# Reading a minibinder interface, mutant by mutant

Let us begin with a tryptophan. It sat in a loop, just after an arginine, a proline and a lysine, in our target, a DUF6957 family protein from Pseudomonas.

The target's sequence: MSKGHILKAAAIAGMDKFMALARIAAGISDSAHKLKGSELSDEELICRAQELFPTKPYCLVRDWVLVDVNDSALLRLPQGVQPRVVFAGKVIDDQAERFDRPKWIRSTFEVSFTEGYFFESMNTVYVLSGDGARANCDWIVLDGVF

The starting binder, a helical miniprotein of 87 residues: NEELYEILKEAMEAMDKSYKTTEDPNQKEKLKDAYNTVKEIYEENKDEPISPDDIIQVLFDLIILALTGENRDAYLDLLERILDVFQ

Folding the sequences together gives this model.
């Protein structure tokens, strides 16, 4: 595979996420509402996350949106897993260093959501810093991002 | 690619204007952060295509500002214009 084909494939993959974000923006713009952020500092939030989830790595984020899946009956989620994800435009501190360092992230589905700011997915606790938003979206739109 | 840089410049102008008229300190902080993020992308390498991750970051900033601020239509218009570049 030539360098040109590799670069084109990477650009196409980025375009798919780009188009999915645009569809999410269109789908959530009428449903979204603001959520006030924690008064805790980033350091205090990290400390609290480690107390609540001592064996799971945290990922501190800003500019986050909680997105509920409208048609969750179509999802075959494991017991206890909720049809909600978090998108965040800025990763501040990723304890696991598992992500190639893009500035934005998308979680998998919610395993728990504690104290309003600790979004637990299967492998990560997303610590929600600063103000954010909550919205809802059809699965077909979100599926394009996964 | 020159069109994308023009849109980024206009995004910074819209963010600066919103910053000067917004009274909410939390919104001012968001605007300052978004402005600085877009400025960094704008100045990084004007001779190279903007990376897909940087474009996604700009789109996310515009979405957040549209959802949380008072200049919703301006930010959604900029978002639509970015999308049009790729269609």
């Amino acid at each position: 595979m030539s360098k040109g084909h590799i670069l084109k494939a990477a650009a196409i993959a980025g375009m798919d996420k780009f188009m999915a974000l645009a569809r999410i923006a269109a789908g959530i713009s009428d449903s979204a509402h603001k959520l006030k952020g924690s008064e805790l500092s980033d350091e205090e939030l990290i400390c609290r996350a480690q107390e609540l989830f001592p064996t799971k790595p945290y990922c501190l984020v800003r500019d986050w949106v909680l997105v509920d899946v409208n048609d969750s009956a179509l999802l075959r989620l494991p017991q206890g897993v909720q049809p909600r994800v978090v998108f965040a435009g800025k990763v501040i501190d990723d304890q696991a260093e598992r992500f190639d360092r893009p500035k934005w992230i998308r979680s998998t589905f919610e395993v728990s959501f504690t104290e309003g700011y600790f979004f637990e997915s299967m492998n990560t606790v997303y610590v929600l810093s600063g103000d954010g938003a909550r919205a809802n979206c059809d699965w077909i739109v979100l599926d394009g991002v996964f | 690619n020159e069109e994308l840089y023009e849109i980024l410049k206009e995004a910074m102008e819209a963010m600066d204007k919103s910053y000067k008229t917004t009274e909410d300190p939390n919104q001012k902080e968001k605007l300052k952060d978004a402005y600085n993020t877009v400025k960094e992308i704008y100045e990084e390498n004007k001779d190279e295509p903007i990376s897909p991750d940087d474009i996604i970051q700009v789109l996310f900033d515009l979405i957040i500002l549209a959802l949380t601020g008072e200049n919703r239509d301006a930010y959604l218009d900029l978002l639509e214009r970015i999308l049009d570049v790729f269609q």

Nothing here was tested at the bench; the structures and the effects on binding were all computed. Each mutant was built on the best design so far, the current lead, and compared with it. Residues belong to the binder unless I assign them to the target.

## 1. I63G + E80Q + I82V

The opening mutant, I63G + E80Q + I82V, ranked better and became the current lead. The starting design could not be placed reliably on the target, but now Gly63, in helix 3, grazed the target's Ile28. Gln80 and Val82, in helix 4, made no lasting contact. Losing bulk at 63 may have let the helix approach, although that mutation was never tested alone.

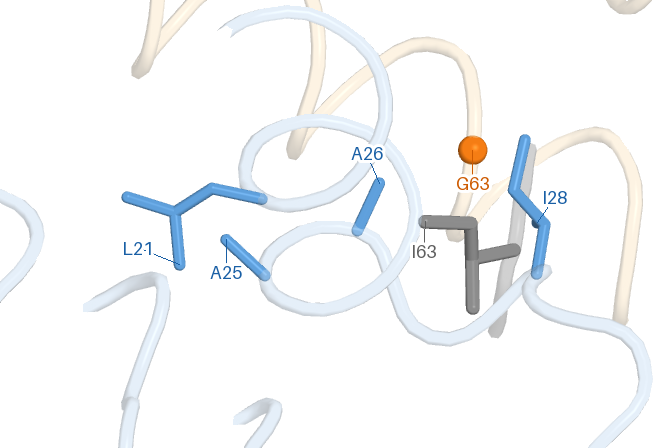
I63G near the target's Ala25, Ala26 and Ile28, with the old side chain gray, the new residue orange and target residues blue. These views use one predicted model apiece and draw its polar contacts as dashes; only those that persist from model to model count as bonds in the text.

## 2. L31A + L59F + L67R

L31A + L59F + L67R was predicted to be harmless but no improvement, so the lead stayed. Phe59 lay against the target's Phe18 and Ala22, where leucine had only brushed Ala22. Position 67 traded the target's Ile28 for Gly27, and position 31 remained out of contact.

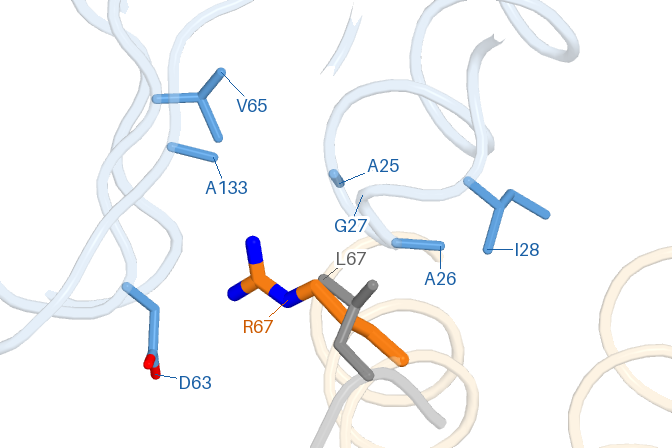
L67R beside the target's Gly27 and Ile28.

## 3. E40K + L59N + I64L

The calculation disfavored E40K + L59N + I64L, and the binder's placement became uncertain. Glu40 had formed a salt bridge with the target's Arg101, while Leu59 and Ile64 had touched its Ala22 and Asp63, respectively. Charge reversal was a plausible culprit, though either other mutation could have contributed.

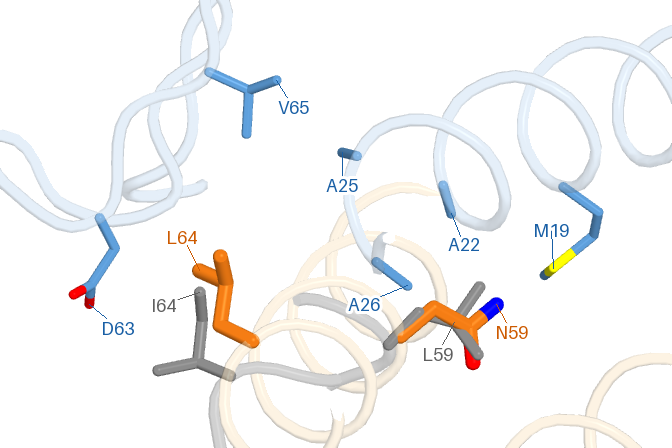
I64L and L59N with the target's Ala22 and Asp63.

## 4. P52S + I55V + L67R

P52S + I55V + L67R ranked about level with the current lead and was not kept. Ser52 gained a faint contact with the target's Phe18, while the shorter Val55 nearly lost that ring. Arg67 hydrogen-bonded to the backbone of the target's Ala25, so gains and losses may have cancelled.

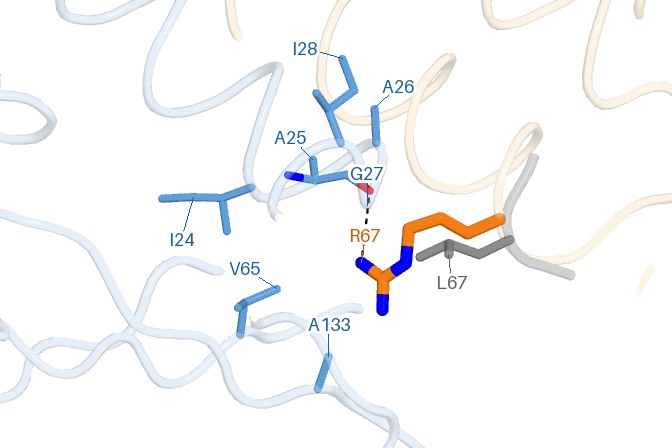
L67R with the target's Ala25, Ala26 and Gly27.

## 5. P52E + I64T + L67R

P52E + I64T + L67R came out far ahead in the prediction and became the current lead. Where proline had made no stable contact, Glu52 paired with the target's Lys17 and rested on its Phe18. Thr64, like isoleucine, lay against the target's Asp63. Arg67 exchanged leucine's contact with the target's Ile28 for a hydrogen bond to its Ala25 backbone and packing against its Ala26 and Ala133.

The binder also shifted, engaging helix 4: Arg72, Leu79 and Leu83 reached the target's Ala26 backbone, Ala22 and Phe18, respectively. L67R had already appeared in two neutral mutants, which suggested that the other mutations, or the combination, mattered.

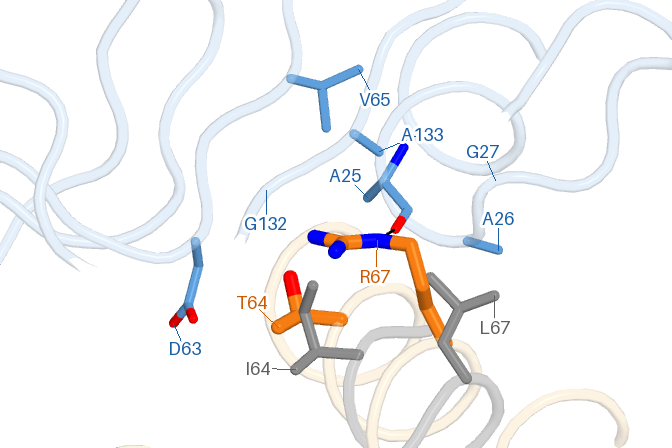
L67R and I64T with the target's Ala25, Ala26, Asp63 and Ala133.

## 6. I56Y + T64Q + R72M

I56Y + T64Q + R72M ranked far worse. Tyr56 and Gln64 kept their predecessors' partners, but Met72 could not donate arginine's hydrogen bond to the target's Ala26 backbone. The binder moved and shed other packing. Either crowding by larger side chains or the missing bond could have been responsible.

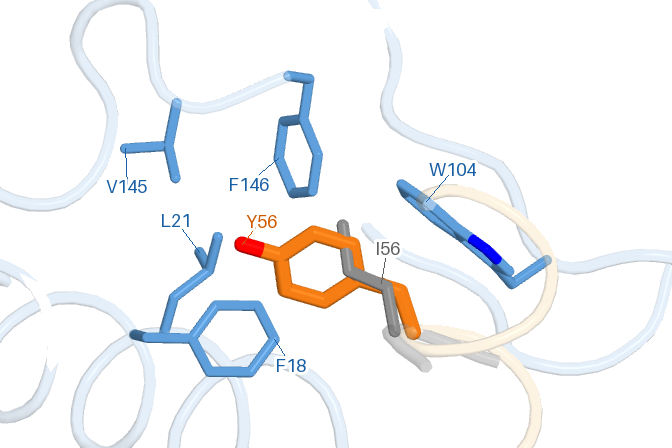
I56Y among the target's Phe18, Leu21 and Trp104.

## 7. D33Q + R67H + Q87Y

D33Q + R67H + Q87Y was predicted to weaken binding greatly. Neutral Gln33 gave up a salt bridge to the target's Lys90. His67 bonded to the target's backbone at Ala26 instead of Ala25, and Arg72 lost its own bond to Ala26. Tyr87, like glutamine, only skimmed the target's Met15. New links from Thr37 and Asp61 to the target's Lys90 apparently did not compensate.

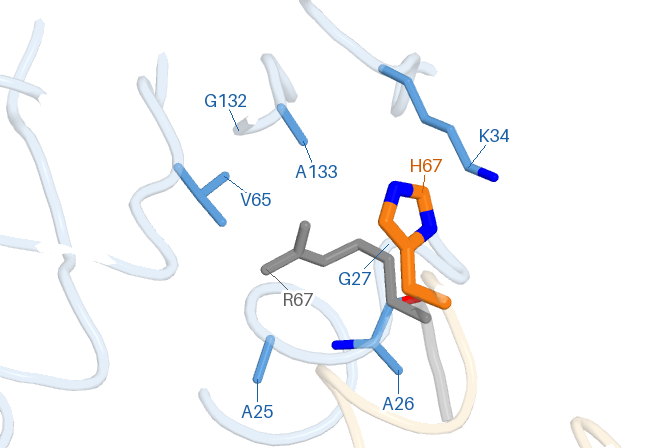
R67H near the target's Ala25, Ala26 and Lys34.

## 8. L59F

On its own, L59F came out behind in the prediction. The ring still met the target's Phe18, but the binder shifted: Glu52 and Ile55 left that residue, and the bridge to the target's Lys17 broke. Bulk tolerated in mutant 2 seemed to fit this lead less well.

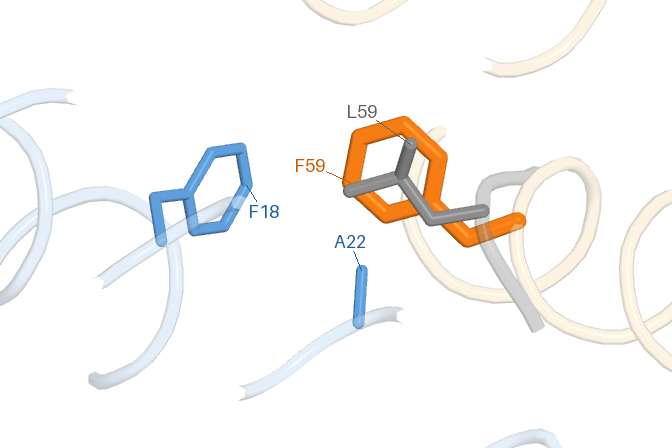
L59F beside the target's Phe18 and Ala22.

## 9. F60K

F60K was strongly disfavored by the calculation. Phe60 had covered the target's Ala25 and its strand residues Phe87, Ala88 and Gly89; with lysine, no reliable placement remained. A flexible, charged chain presumably could not replace a broad ring on this largely nonpolar surface.

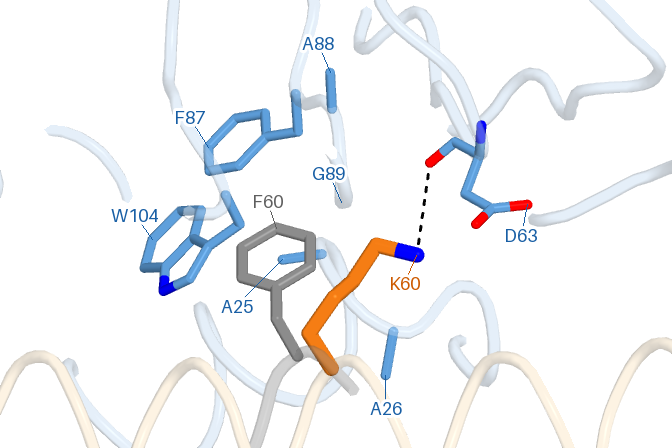
F60K with the target's Ala25, Phe87, Ala88 and Gly89.

## 10. K30V + E40K + I41V

With K30V + E40K + I41V, all in helix 2, the design ranked far worse. Val30 forfeited a salt bridge to the target's Asp63. Lys40 put a positive charge beside the target's Arg101, formerly glutamate's partner, and Val41 lost a light touch on that arginine. Spoiled charge pairing was the likely cause, though the blame could not be divided.

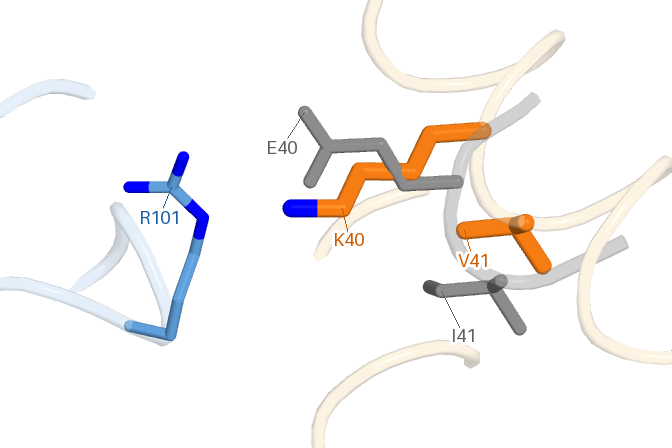
E40K and I41V near the target's Arg101.

## 11. T64V

T64V was predicted to be harmful. Valine still lay against the target's Asp63, while Asp33 lost its packing on the target's Lys90. Because valine resembles threonine in shape but lacks its hydroxyl, the comparison suggested that a polar group suited the neighboring carboxylate.

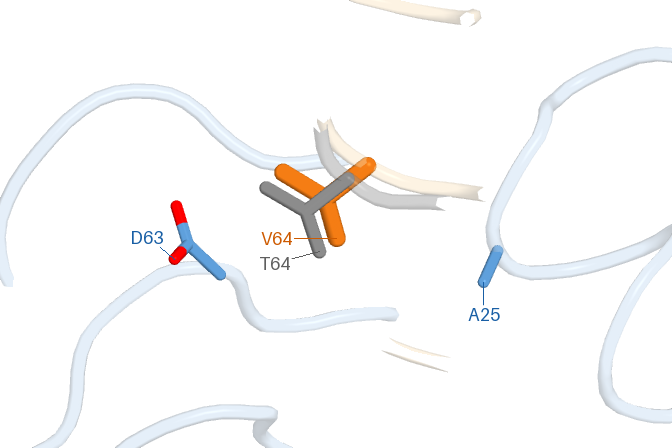
T64V with the target's Ala25 and Asp63.

## 12. T64Y

T64Y fell far behind in the prediction. Tyrosine kept contact with the target's Asp63, but the binder moved, bringing Asp61 near that same negative charge and separating Glu52 from the target's Lys17. A hydroxyl seemed insufficient when carried on so large a side chain.

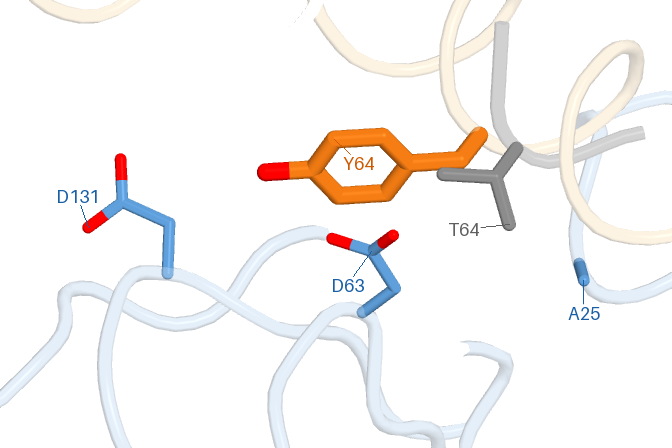
T64Y near the target's Ala25, Asp63 and Asp131.

## 13. D53I

The calculation disfavored D53I. Aspartate had made a salt bridge to the target's Lys103 and a side-chain hydrogen bond to its Trp104. Isoleucine could offer neither and kept only the backbone bond to that tryptophan, suggesting that this loop preferred a polar partner.

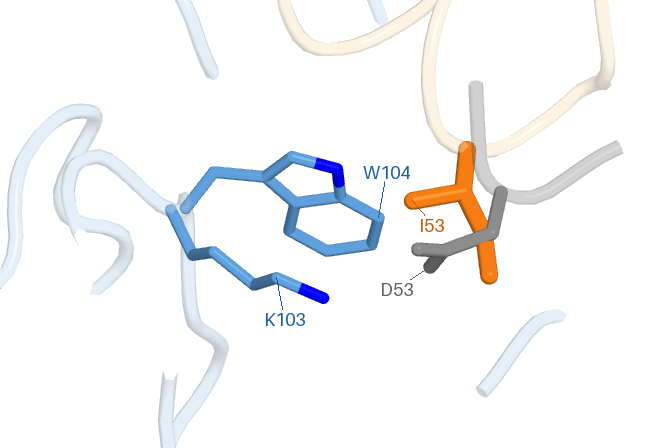
D53I beside the target's Lys103 and Trp104.

## 14. E44Q + T64Y + Q87L

E44Q + T64Y + Q87L was predicted to be very harmful. Leu87 settled more fully on the target's Met15, and Gln44 still grazed its Arg101, but Arg67 and Arg72 each lost a contact. Tyr64, again against the target's Asp63, was the main suspect, given its result alone.

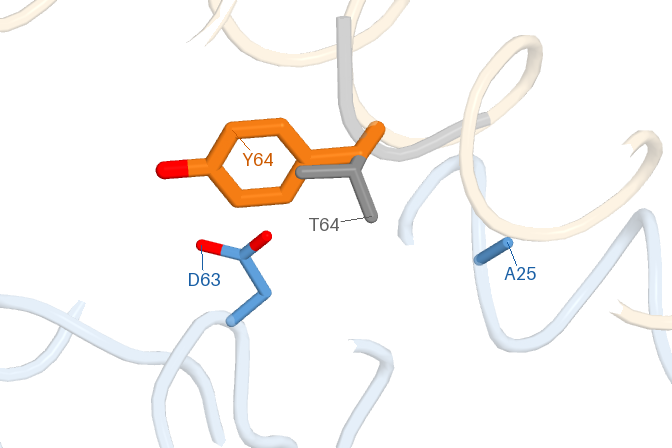
T64Y with the target's Ala25 and Asp63.

## 15. I56H

I56H was predicted to weaken binding. Isoleucine had nestled among the target's Phe18, Leu21 and Trp104; histidine kept the aromatic neighbors but lost the leucine. A flat, polar ring probably filled this hydrophobic hollow less well.

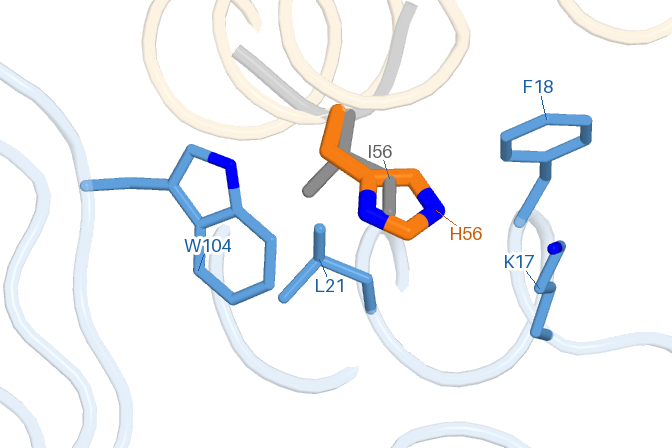
I56H among the target's Phe18, Leu21 and Trp104.

## 16. D54T + I55V + F86A

D54T + I55V + F86A ranked worse. Thr54 lost aspartate's salt bridge to the target's Arg101. Val55 and Ala86 still touched the target's Phe18, but had less nonpolar surface to offer. Either kind of loss might have mattered.

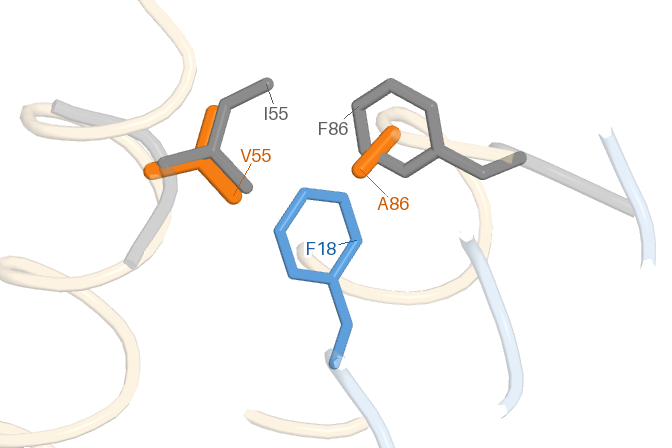
F86A and I55V around the target's Phe18.

## 17. L79I

The calculation favored L79I, which became the current lead. Isoleucine touched the target's Ala22 more lightly than leucine had, while Arg67 gained a backbone hydrogen bond to the target's Lys34. That bond had also appeared in disfavored mutants, so the contacts offered no clear explanation.

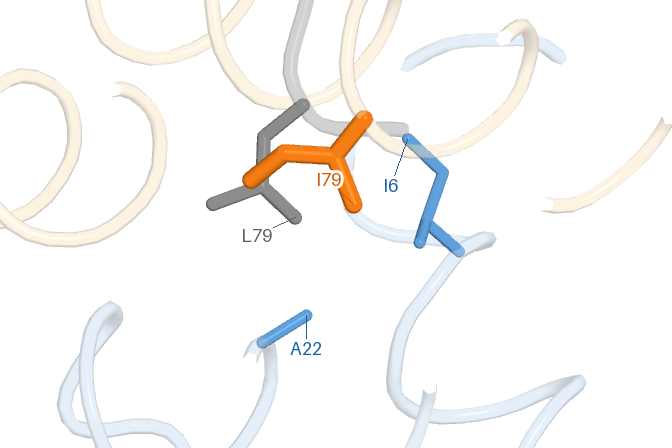
L79I near the target's Ile6 and Ala22.

## 18. N26K

N26K was predicted to be helpful and was kept. Neither side chain at this helix 2 position held a contact with the target. Elsewhere, Asp53 gained packing on the target's Pro102 and lost its side-chain bond to the target's Trp104. These changes left the gain unexplained.

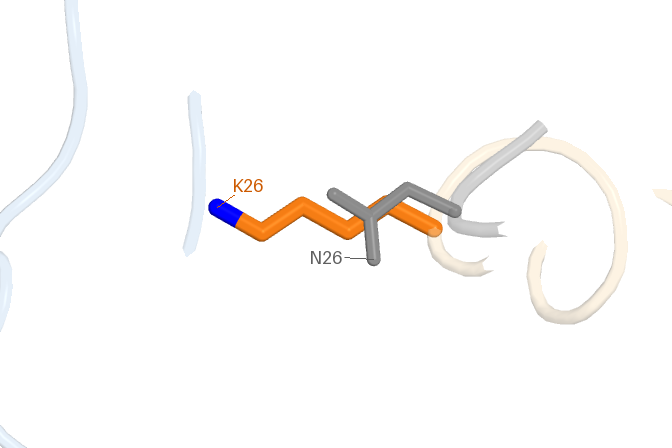
N26K, with no target residue near enough to draw.

## The final design and what the target wants

Mutant 18 was the best overall, ranking far better than the start and carrying N26K + P52E + I63G + I64T + L67R + L79I + E80Q + I82V.

Its sequence: NEELYEILKEAMEAMDKSYKTTEDPKQKEKLKDAYNTVKEIYEENKDEPISEDDIIQVLFDLGTLARTGENRDAYLDLIQRVLDVFQ

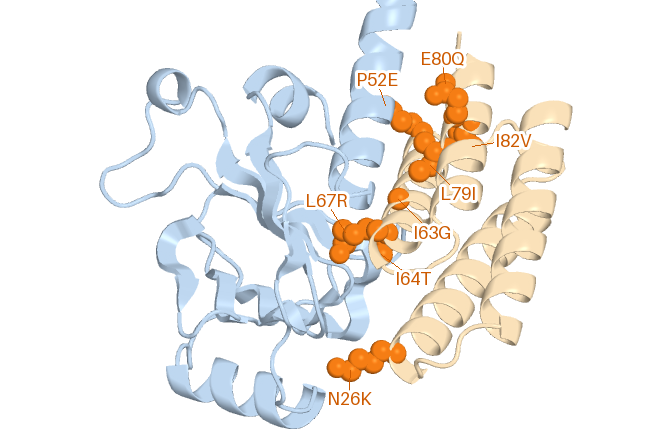
The final complex, with the target pale blue, the binder pale orange and side chains that differ from the start as orange spheres.

The predictions favored a hydrophobic center on helix 3: aromatic Phe60 against the target's strand, and aliphatic Ile56 among its Phe18, Leu21 and Trp104. Ile55, Leu59, Leu83 and Phe86 also gathered around the target's Phe18.

Around that center, the favored designs matched charges. Glu52 faced the target's Lys17, Asp33 its Lys90, and Glu40, Glu44 and Asp54 its Arg101, while Lys30 and small, polar Thr64 met its Asp63. Asp53 lay along the target's tryptophan loop, and Gln57, Arg67 and Arg72 hydrogen-bonded to the target's backbone. Many of these roles rested on modelled contacts or combined mutations; single mutants spoke most directly for positions 53, 56, 59, 60 and 64.

The predictions argued against charge at 60, a polar ring at 56, a hydrophobic residue at 53, extra bulk at 59 or 64, losing the hydroxyl at 64 and, less directly, a positive charge facing the target's Arg101.